The target was GDP-mannose pyrophosphatase from Rhodospirillales: MPPSTRRADYRRYRELVTERPDWFVNGPDGIQILLEDADIRAAQRHIAKRNRAIGLPPASASVGVLSEDRYVVALRDAIRFPDGSLGTHNRVIYANPDGVAVLAVTAGRIVLIRIYRHPVRRWMLEIPRGTVEAGHSLEQTVHQEMAEEVGGAISRMVHMGRTTSDTSLCTGRVDLYFAEIDGVGKPQLSEGIGQILLVTPDEFMAMAERREIEDAYALAAFAQARIRGLV

The starting binder was this nanobody, numbered sequentially rather than by an antibody scheme: QVKLQQSGGGLVQPGGSLRLSCAASESISSKNVMGWYRQAPGNQRELVATIDYGGIAIYADSVKGRFTISRDNAKNTVYLQMNNLEPGDTAVYYCNLAIFPSRDEVENYWGQGTQVTVSS

A model of the two together, with the target as the first chain:
């Protein structure tokens, strides 16, 4: 596939820096995002020179927005490494980067859902999860996701910490919860859920050992619940 | 202790409408979800709709397009507008308030229930 000649949208990038300063915060160390025009131009020149040596077009070093819709922004930053060297680095920033995933139990059994996942084009065996909308708490989200996906009301909950997804590129992260619920209702087909399964912790472990559970959040939540003595 | 005062309900013909109300006895923090569940004889209690403090609502598939949940945070009250009622909607309807004092706590409050009967 030939390299792209399309330059990153720098004007849009500057708008995002103003609109979302929280996306461009530098800590006291680590890799620094360069935001001054002169610094950005220096990083672009440095990478363009190296890219030309390997046959890539000038646009491959451009800083700015690569793609944007209501769900995600893909962009390329100018950066400075801790040793002072210059570079560029891509990021995929989710409009709603926060989520919850719930290891729910009822009558000693773990709730699993069989859900169709469009990005992987398969039915997956997962624990319930959802996106945290701006301005809404984790707790309200967990309650409504359990009601929506499995029809249960939560009687007890335990926050089990945060898990990050692919930190090499993406900003997504998930807070894991344990929840006791008063029962399960009918699966919501409009959510892509075709089945609700109830399994004991021992059955869960056997399924995980047989690799029937590929959902990293299900595995992480089970591990956390086991460590805490919740299951 | 929070108490939930339900009102509304009753007998209605198929295709008719009813509006349920549920008021909490005291002001509630912004971390809460209010909702409606229903239970017909011989069945498990099932979701009807929930609405969080910020106004995000969810509905069971069986009521989507016919029922609307809303809330008035100043009055600590949740409403359920039920339109185009069917005999399958006959049940006792329970108001629920879930309060989250911390990340690790949930307090559930339930109303006493109100009968909705849709008779042919």
């Amino acid at each position: 596939m030939p390299p792209s000649t399309r330059r990153a949208d720098y004007r849009r990038y500057r708008e995002l820096v103003t609109e979302r300063p929280d996306w461009f915060v530098n800590g006291p160390d680590g890799i620094q995002i360069l935001l001054e025009d002169a610094d950005i131009r220096a990083a672009q020149r440095h990478i363009a020179k190296r890219n030309r040596a390997i046959g890539l077009p000038p646009a491959s070093a451009s800083v700015g927005v690569l793609s944007e819709d209501r769900y995600v922004v893909a962009l390329r930053d100018a950066i400075r490494f801790p040793d002072g060297s210059l570079g560029t680095h891509n990021r995929v920033i989710y409009a709603n980067p926060d989520g919850v995933a719930v290891l729910a139990v009822t009558a000693g059994r773990i709730v699993l859902i069989r859900i169709y996942r469009h990005p992987v084009r398969r039915w997956m065996l997962e624990i319930p999860r959802g996106t945290v909308e701006a301005g809404h708490s984790l707790e309200q989200t967990v309650h409504q996701e359990m009601a929506e996906e499995v029809g249960g009301a939560i009687s007890r909950m335990v926050h089990m910490g945060r898990t990050t997804s692919d930190t090499s590129l993406c900003t997504g992260r998930v807070d894991l919860y344990f929840a006791e619920i008063d029962g399960v209702g009918k699966p919501q087909l409009s959510e892509g859920i075709g089945q609700i399964l109830l399994v004991t912790p021992d059955e869960f472990m056997a399924m995980a050992e047989r690799r029937e559970i590929e959902d990293a959040y299900a595995l992480a939540a089970f591990a956390q619940a086991r460590i805490r003595g919740l299951v | 202790q929070v108490k939930l005062q339900q009102s509304g309900g009753g007998l209605v013909q198929p295709g008719g409408s009813l509006r349920l109300s549920c008021a909490a006895s005291e002001s509630i923090s912004s971390k809460n979800v209010m909702g409606w569940y229903r239970q017909a004889p011989g069945n498990q209690r099932e979701l009807v709709a929930t609405i969080d403090y910020g106004g995000i609502a969810i509905y069971a598939d069986s009521v989507k397009g016919r029922f609307t949940i809303s809330r008035d945070n100043a009055k600590n009250t949740v409403y359920l507008q039920m339109n185009n009622l069917e005999p399958g909607d006959t049940a006792v309807y329970y108001c629920n308030l879930a309060i989250f004092p911390s990340r690790d706590e949930v307090e559930n409050y339930w109303g006493q229930g109100t009968q909705v009967t849709v008779s042919s």

All structures and binding effects here were predicted by computation, not measured.

We began with D52F in the binder's CDR2, where the aspartate hydrogen-bonded to target H136 and lay against Q140 and Q144. Should this substitution be made, the prediction ran, recognition of the target would deteriorate. No reliable binding pose emerged, perhaps because a phenyl ring could offer those polar neighbours no ordinary hydrogen bond. The starting design remained our baseline, the best so far.

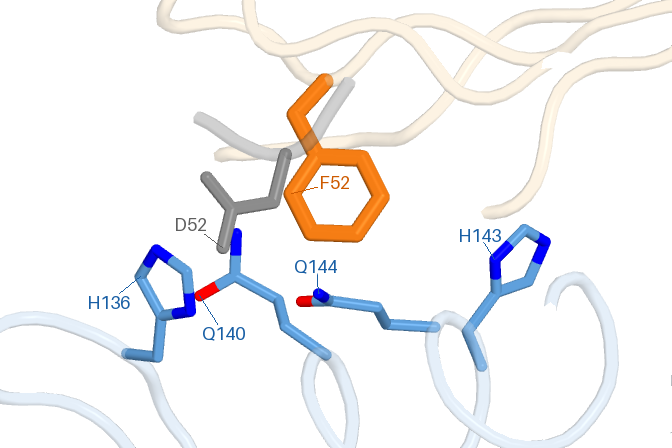
D52F beside target H136, Q140, H143 and Q144, with the old side chain gray, the new one orange and target residues blue. Here and below, any dashes link polar atoms that lie close in one sampled model; the description keeps to bonds found in a majority of the models.

Next came R103L in CDR3, where the arginine rested against target H159. This mutant's predicted engagement with the target faded sharply. Its placement was uncertain, and I would infer that the site preferred a long, polar side chain to a branched, greasy one.

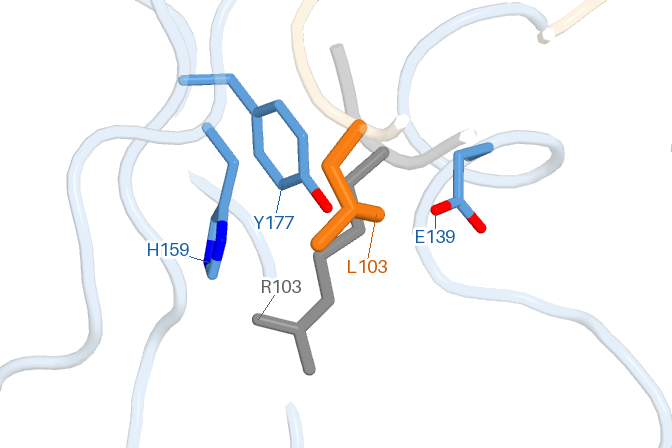
R103L with target E139, H159 and Y177.

V33K+D52H+S102G involved all three binder loops. V33 sat against target Q140, H143 and Q144, D52 bonded to H136, and S102 only grazed E139. For binding, the combination was predicted to be severely detrimental, and no convincing complex formed. Lysine may have crowded the target helix, but the three effects could not be separated.

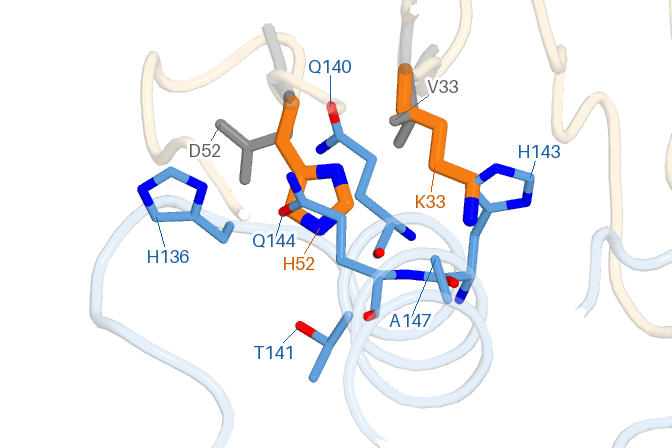
D52H and V33K, laid onto the baseline pose, near target H136, Q140, H143 and Q144.

Y53Q changed a CDR2 residue whose backbone hydrogen-bonded to target Q140. When assessed, the mutant underperformed the baseline in predicted binding and had no dependable pose. Glutamine could have supplied the same backbone bond, so that contact did not explain the result.

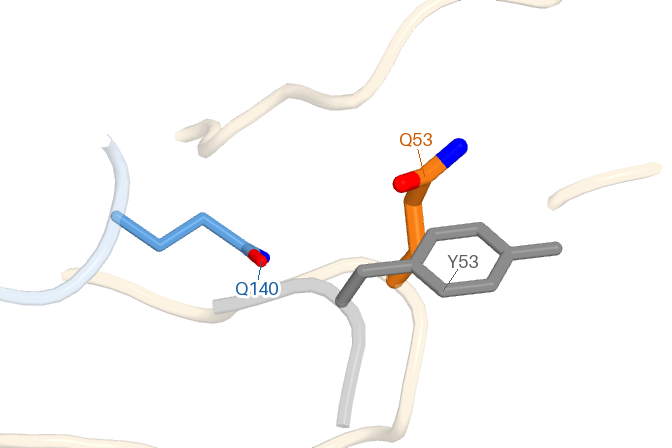
Y53Q beside target Q140.

N32H replaced a CDR1 asparagine that just brushed target Q140. Basically, it pushed predicted binding downward. The binder's position became uncertain, which so slight a contact hardly explained; possibly the ring disturbed the loop's shape.

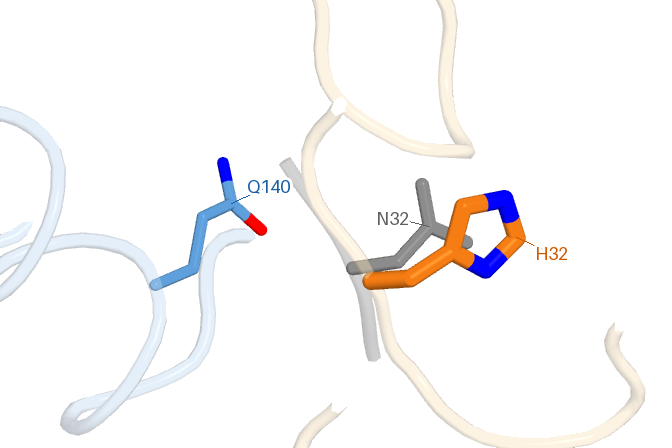
N32H next to target Q140.

Then came D52H alone, again replacing the binder's partner for target H136. The substitution was expected to leave the binder less able to bind, and it yielded no trustworthy pose. Taken with D52F, this suggested that the position wanted a carboxylate, disliked rings, or both.

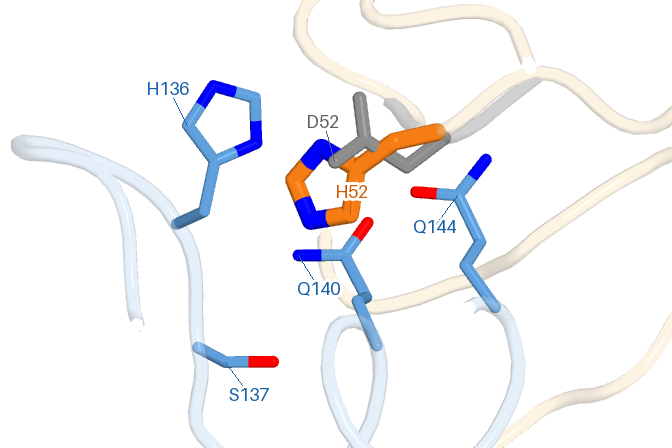
D52H, overlaid on the baseline pose, with target H136, S137, Q140 and Q144.

G54P+Y59W+F100L followed. In CDR2, G54 skimmed target H136 and the Y59 backbone bonded to target Q188, while CDR3's F100 nestled among target E139, Q140, H143 and M157. Should all three be made, predicted recognition would deteriorate badly. The complex was left unresolved. A stiffened loop, a bulkier ring at 59 or the loss of the ring at 100 could each have contributed.

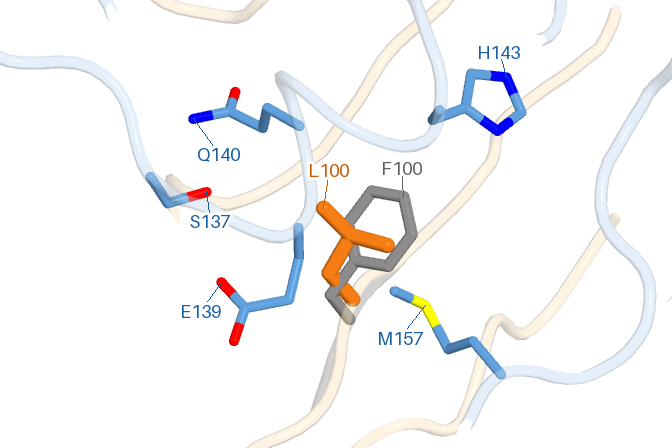
F100L, placed on the baseline pose, among target E139, Q140, H143 and M157.

Still on the starting design, V106F changed a CDR3 valine lying along the target strand from I154 to M157. The mutant's predicted engagement intensified, and it became the baseline. The phenylalanine touched only I154 and M157, but in the binder's framework Q44 now met target G183, and L47 formed a backbone-to-backbone hydrogen bond with target G151. Binder K31 lost its salt bridge to target E139, and binder T50 and D52 let go of Q144. The larger ring probably reseated the nanobody toward its framework contacts.

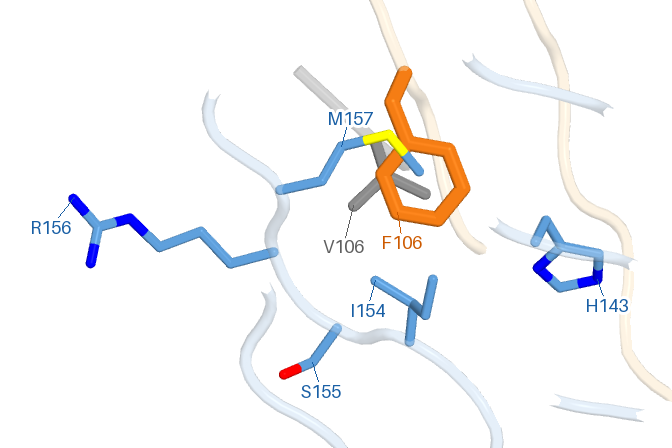
V106F with target H143 and the strand from I154 to M157.

D52E+A98I+F106V lengthened the acid bonded to target H136, enlarged a CDR3 alanine touching target H143, and restored valine opposite I154 and M157. For binding, this set was computed to be beneficial, and it was carried forward. Binder E52 now hydrogen-bonded to Q140 and Q144, I98 leaned on target A153, V106 lay along I154 to R156, and the K31 salt bridge returned. Glutamate's reach and isoleucine's added nonpolar surface were plausible reasons, though neither substitution was tested alone.

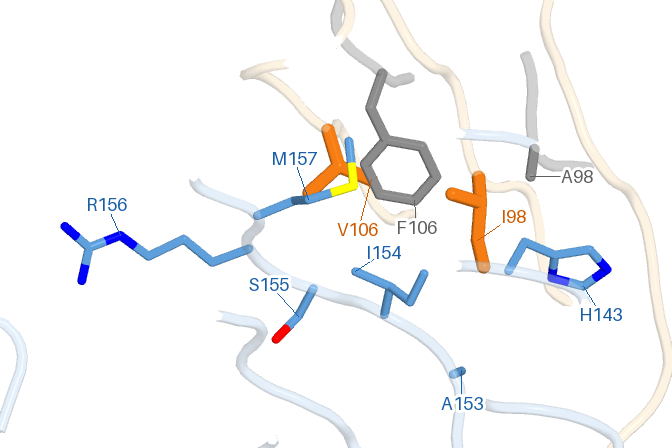
F106V and A98I with target H143 and the strand from A153 to M157.

N96L, at the base of CDR3, replaced an asparagine in glancing contact with target A153. On assessment, predicted binding fell far below the new baseline, with no credible pose. That faint contact did not account for it, although the asparagine may have supported the binder's own structure.

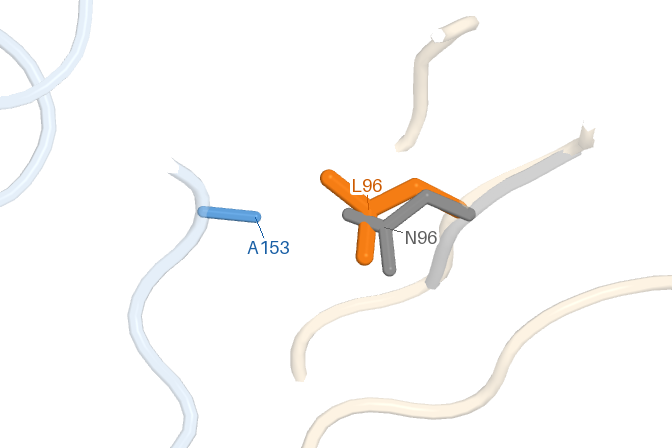
N96L, superimposed on the baseline pose, near target A153.

I56Y changed a CDR2 residue that by now only brushed target H136, Q140 and Q144. Basically, it pushed modelled binding upward, and it joined the baseline. The tyrosine settled against Q144, so its broad ring presumably reached a surface that isoleucine had left mostly uncovered.

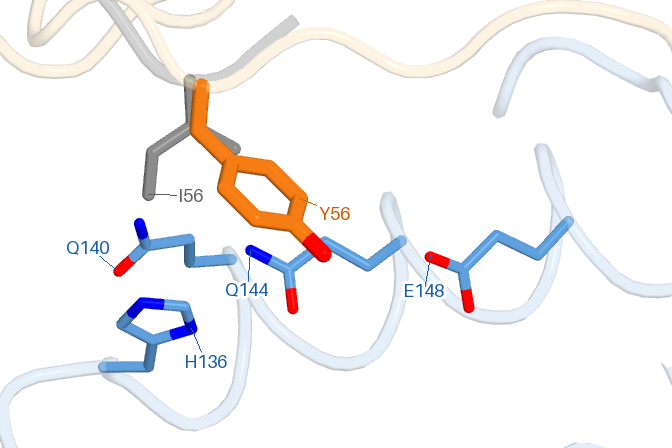
I56Y with target H136, Q140, Q144 and E148.

V33L added one carbon to the CDR1 residue resting on target H143. The mutant was predicted to be far less able to bind, and it could not be placed with confidence. The space against the helix seemed too tight for a longer side chain, which also fitted the earlier mutant containing V33K.

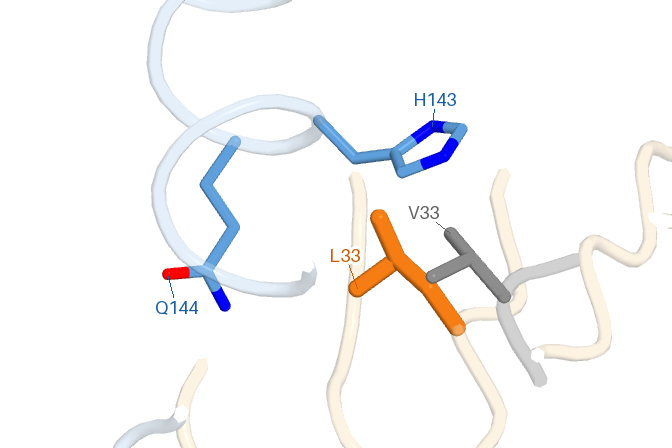
V33L beside target H143 and Q144.

Next was T50Y+Y56H+R103K. Binder T50 hydrogen-bonded to target H143, Y56 covered Q144, and the R103 backbone now bonded to target Y177. Should these be made together, recognition was expected to deteriorate greatly. Y50 touched H143 and A147 and bonded to E148, but H56 held no lasting contact and K103 kept only faint ones. Binder E52 also traded its bonds with Q140 and Q144 for one with H136. The losses apparently outweighed the gains, with no single substitution clearly responsible.

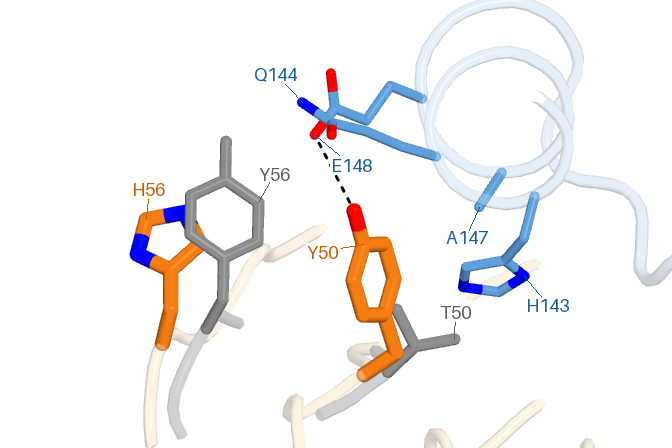
T50Y and Y56H with target H143, Q144, A147 and E148.

Y56T altered just the binder ring that lay on target Q144. This mutant's computed engagement faded. Threonine made no persistent contact, most likely because it was too short to span the gap.

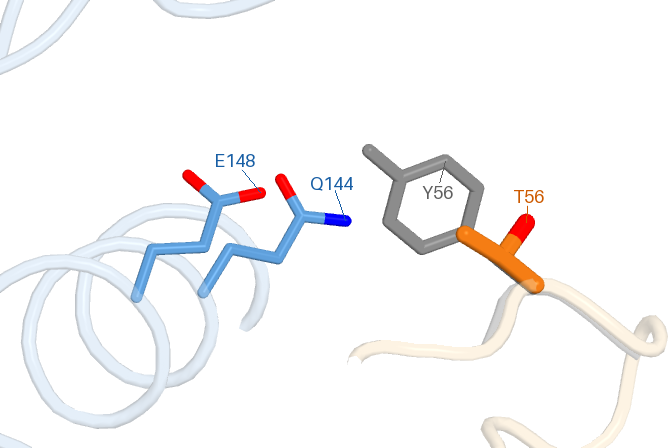
Y56T near target Q144 and E148.

Y56K put lysine in place of that same ring on Q144. For binding, it was predicted to be strongly detrimental. Lysine merely grazed target H136 and Q144, and the binder lost its links from Y37 to target G152, E46 to target K186, and E52 to target Q140. A flexible, charged chain seemed a poor stand-in for the flat ring, with effects extending into the framework.

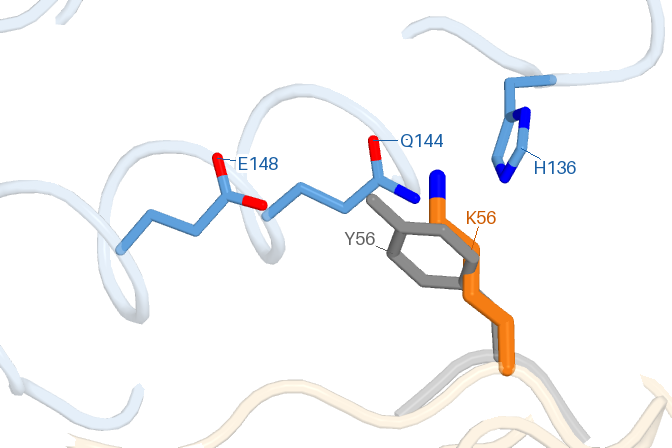
Y56K with target H136, Q144 and E148.

Y56H+A57P+R103P replaced the ring on target Q144, a CDR2 neighbour with no regular contact, and the arginine whose backbone bonded to target Y177. The mutant was expected to be much less able to bind, so the baseline stood. Neither H56 nor P57 held the target, and P103 touched it only lightly. Binder D61 and K64 gained hydrogen bonds around target L189 and S190, while Y37 lost G152, and E52 lost its Q140 bond and H143 contact. The prolines may have distorted their loops, but losing the tyrosine could also have mattered.

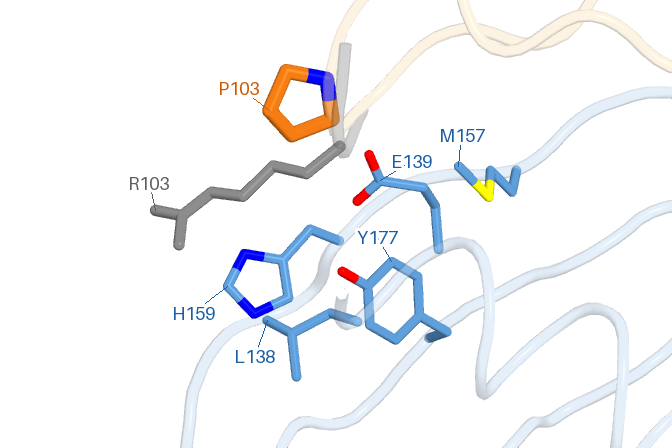
R103P among target L138, E139, M157, H159 and Y177.

The best design overall carried D52E+I56Y+A98I, had a confidently modelled interface, and was predicted to bind far better than the start: QVKLQQSGGGLVQPGGSLRLSCAASESISSKNVMGWYRQAPGNQRELVATIEYGGYAIYADSVKGRFTISRDNAKNTVYLQMNNLEPGDTAVYYCNLIIFPSRDEVENYWGQGTQVTVSS

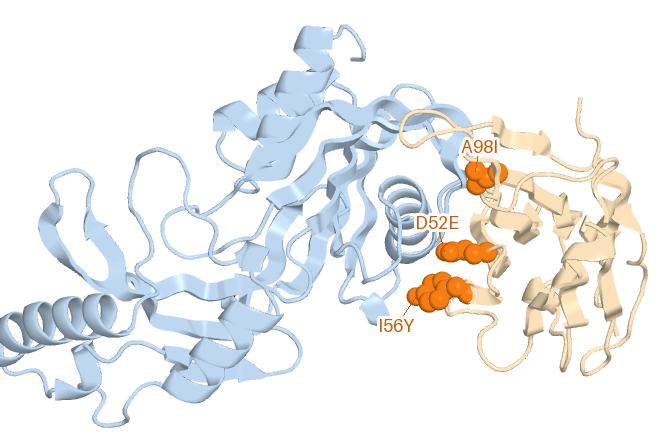
The whole final complex, target pale blue and binder pale orange, with the D52E, I56Y and A98I side chains as orange spheres.

So what did this target want? Along its helix from E139 to E148, the predictions favored a binder with a compact valine at 33, an acid at 52 and a tyrosine at 56, accompanied by K31 pairing with E139, T50 bonding to H143, and nonpolar I58 and F100. Along the target strand from A153 to M157, they favored hydrophobic side chains at binder positions 98 and 106. Phenylalanine at 106 helped in the starting background, while the best design combined valine there with I98 and E52. The binder's framework residues Y37, R45, E46, L47, D61 and W110 carried much of the remaining interface, though none was varied.

The predictions argued against rings at 52, longer chains at 33, and threonine or lysine at 56. They also favored keeping the binder's N32, Y53, N96 and R103, where single substitutions proved costly despite modest contact with the target.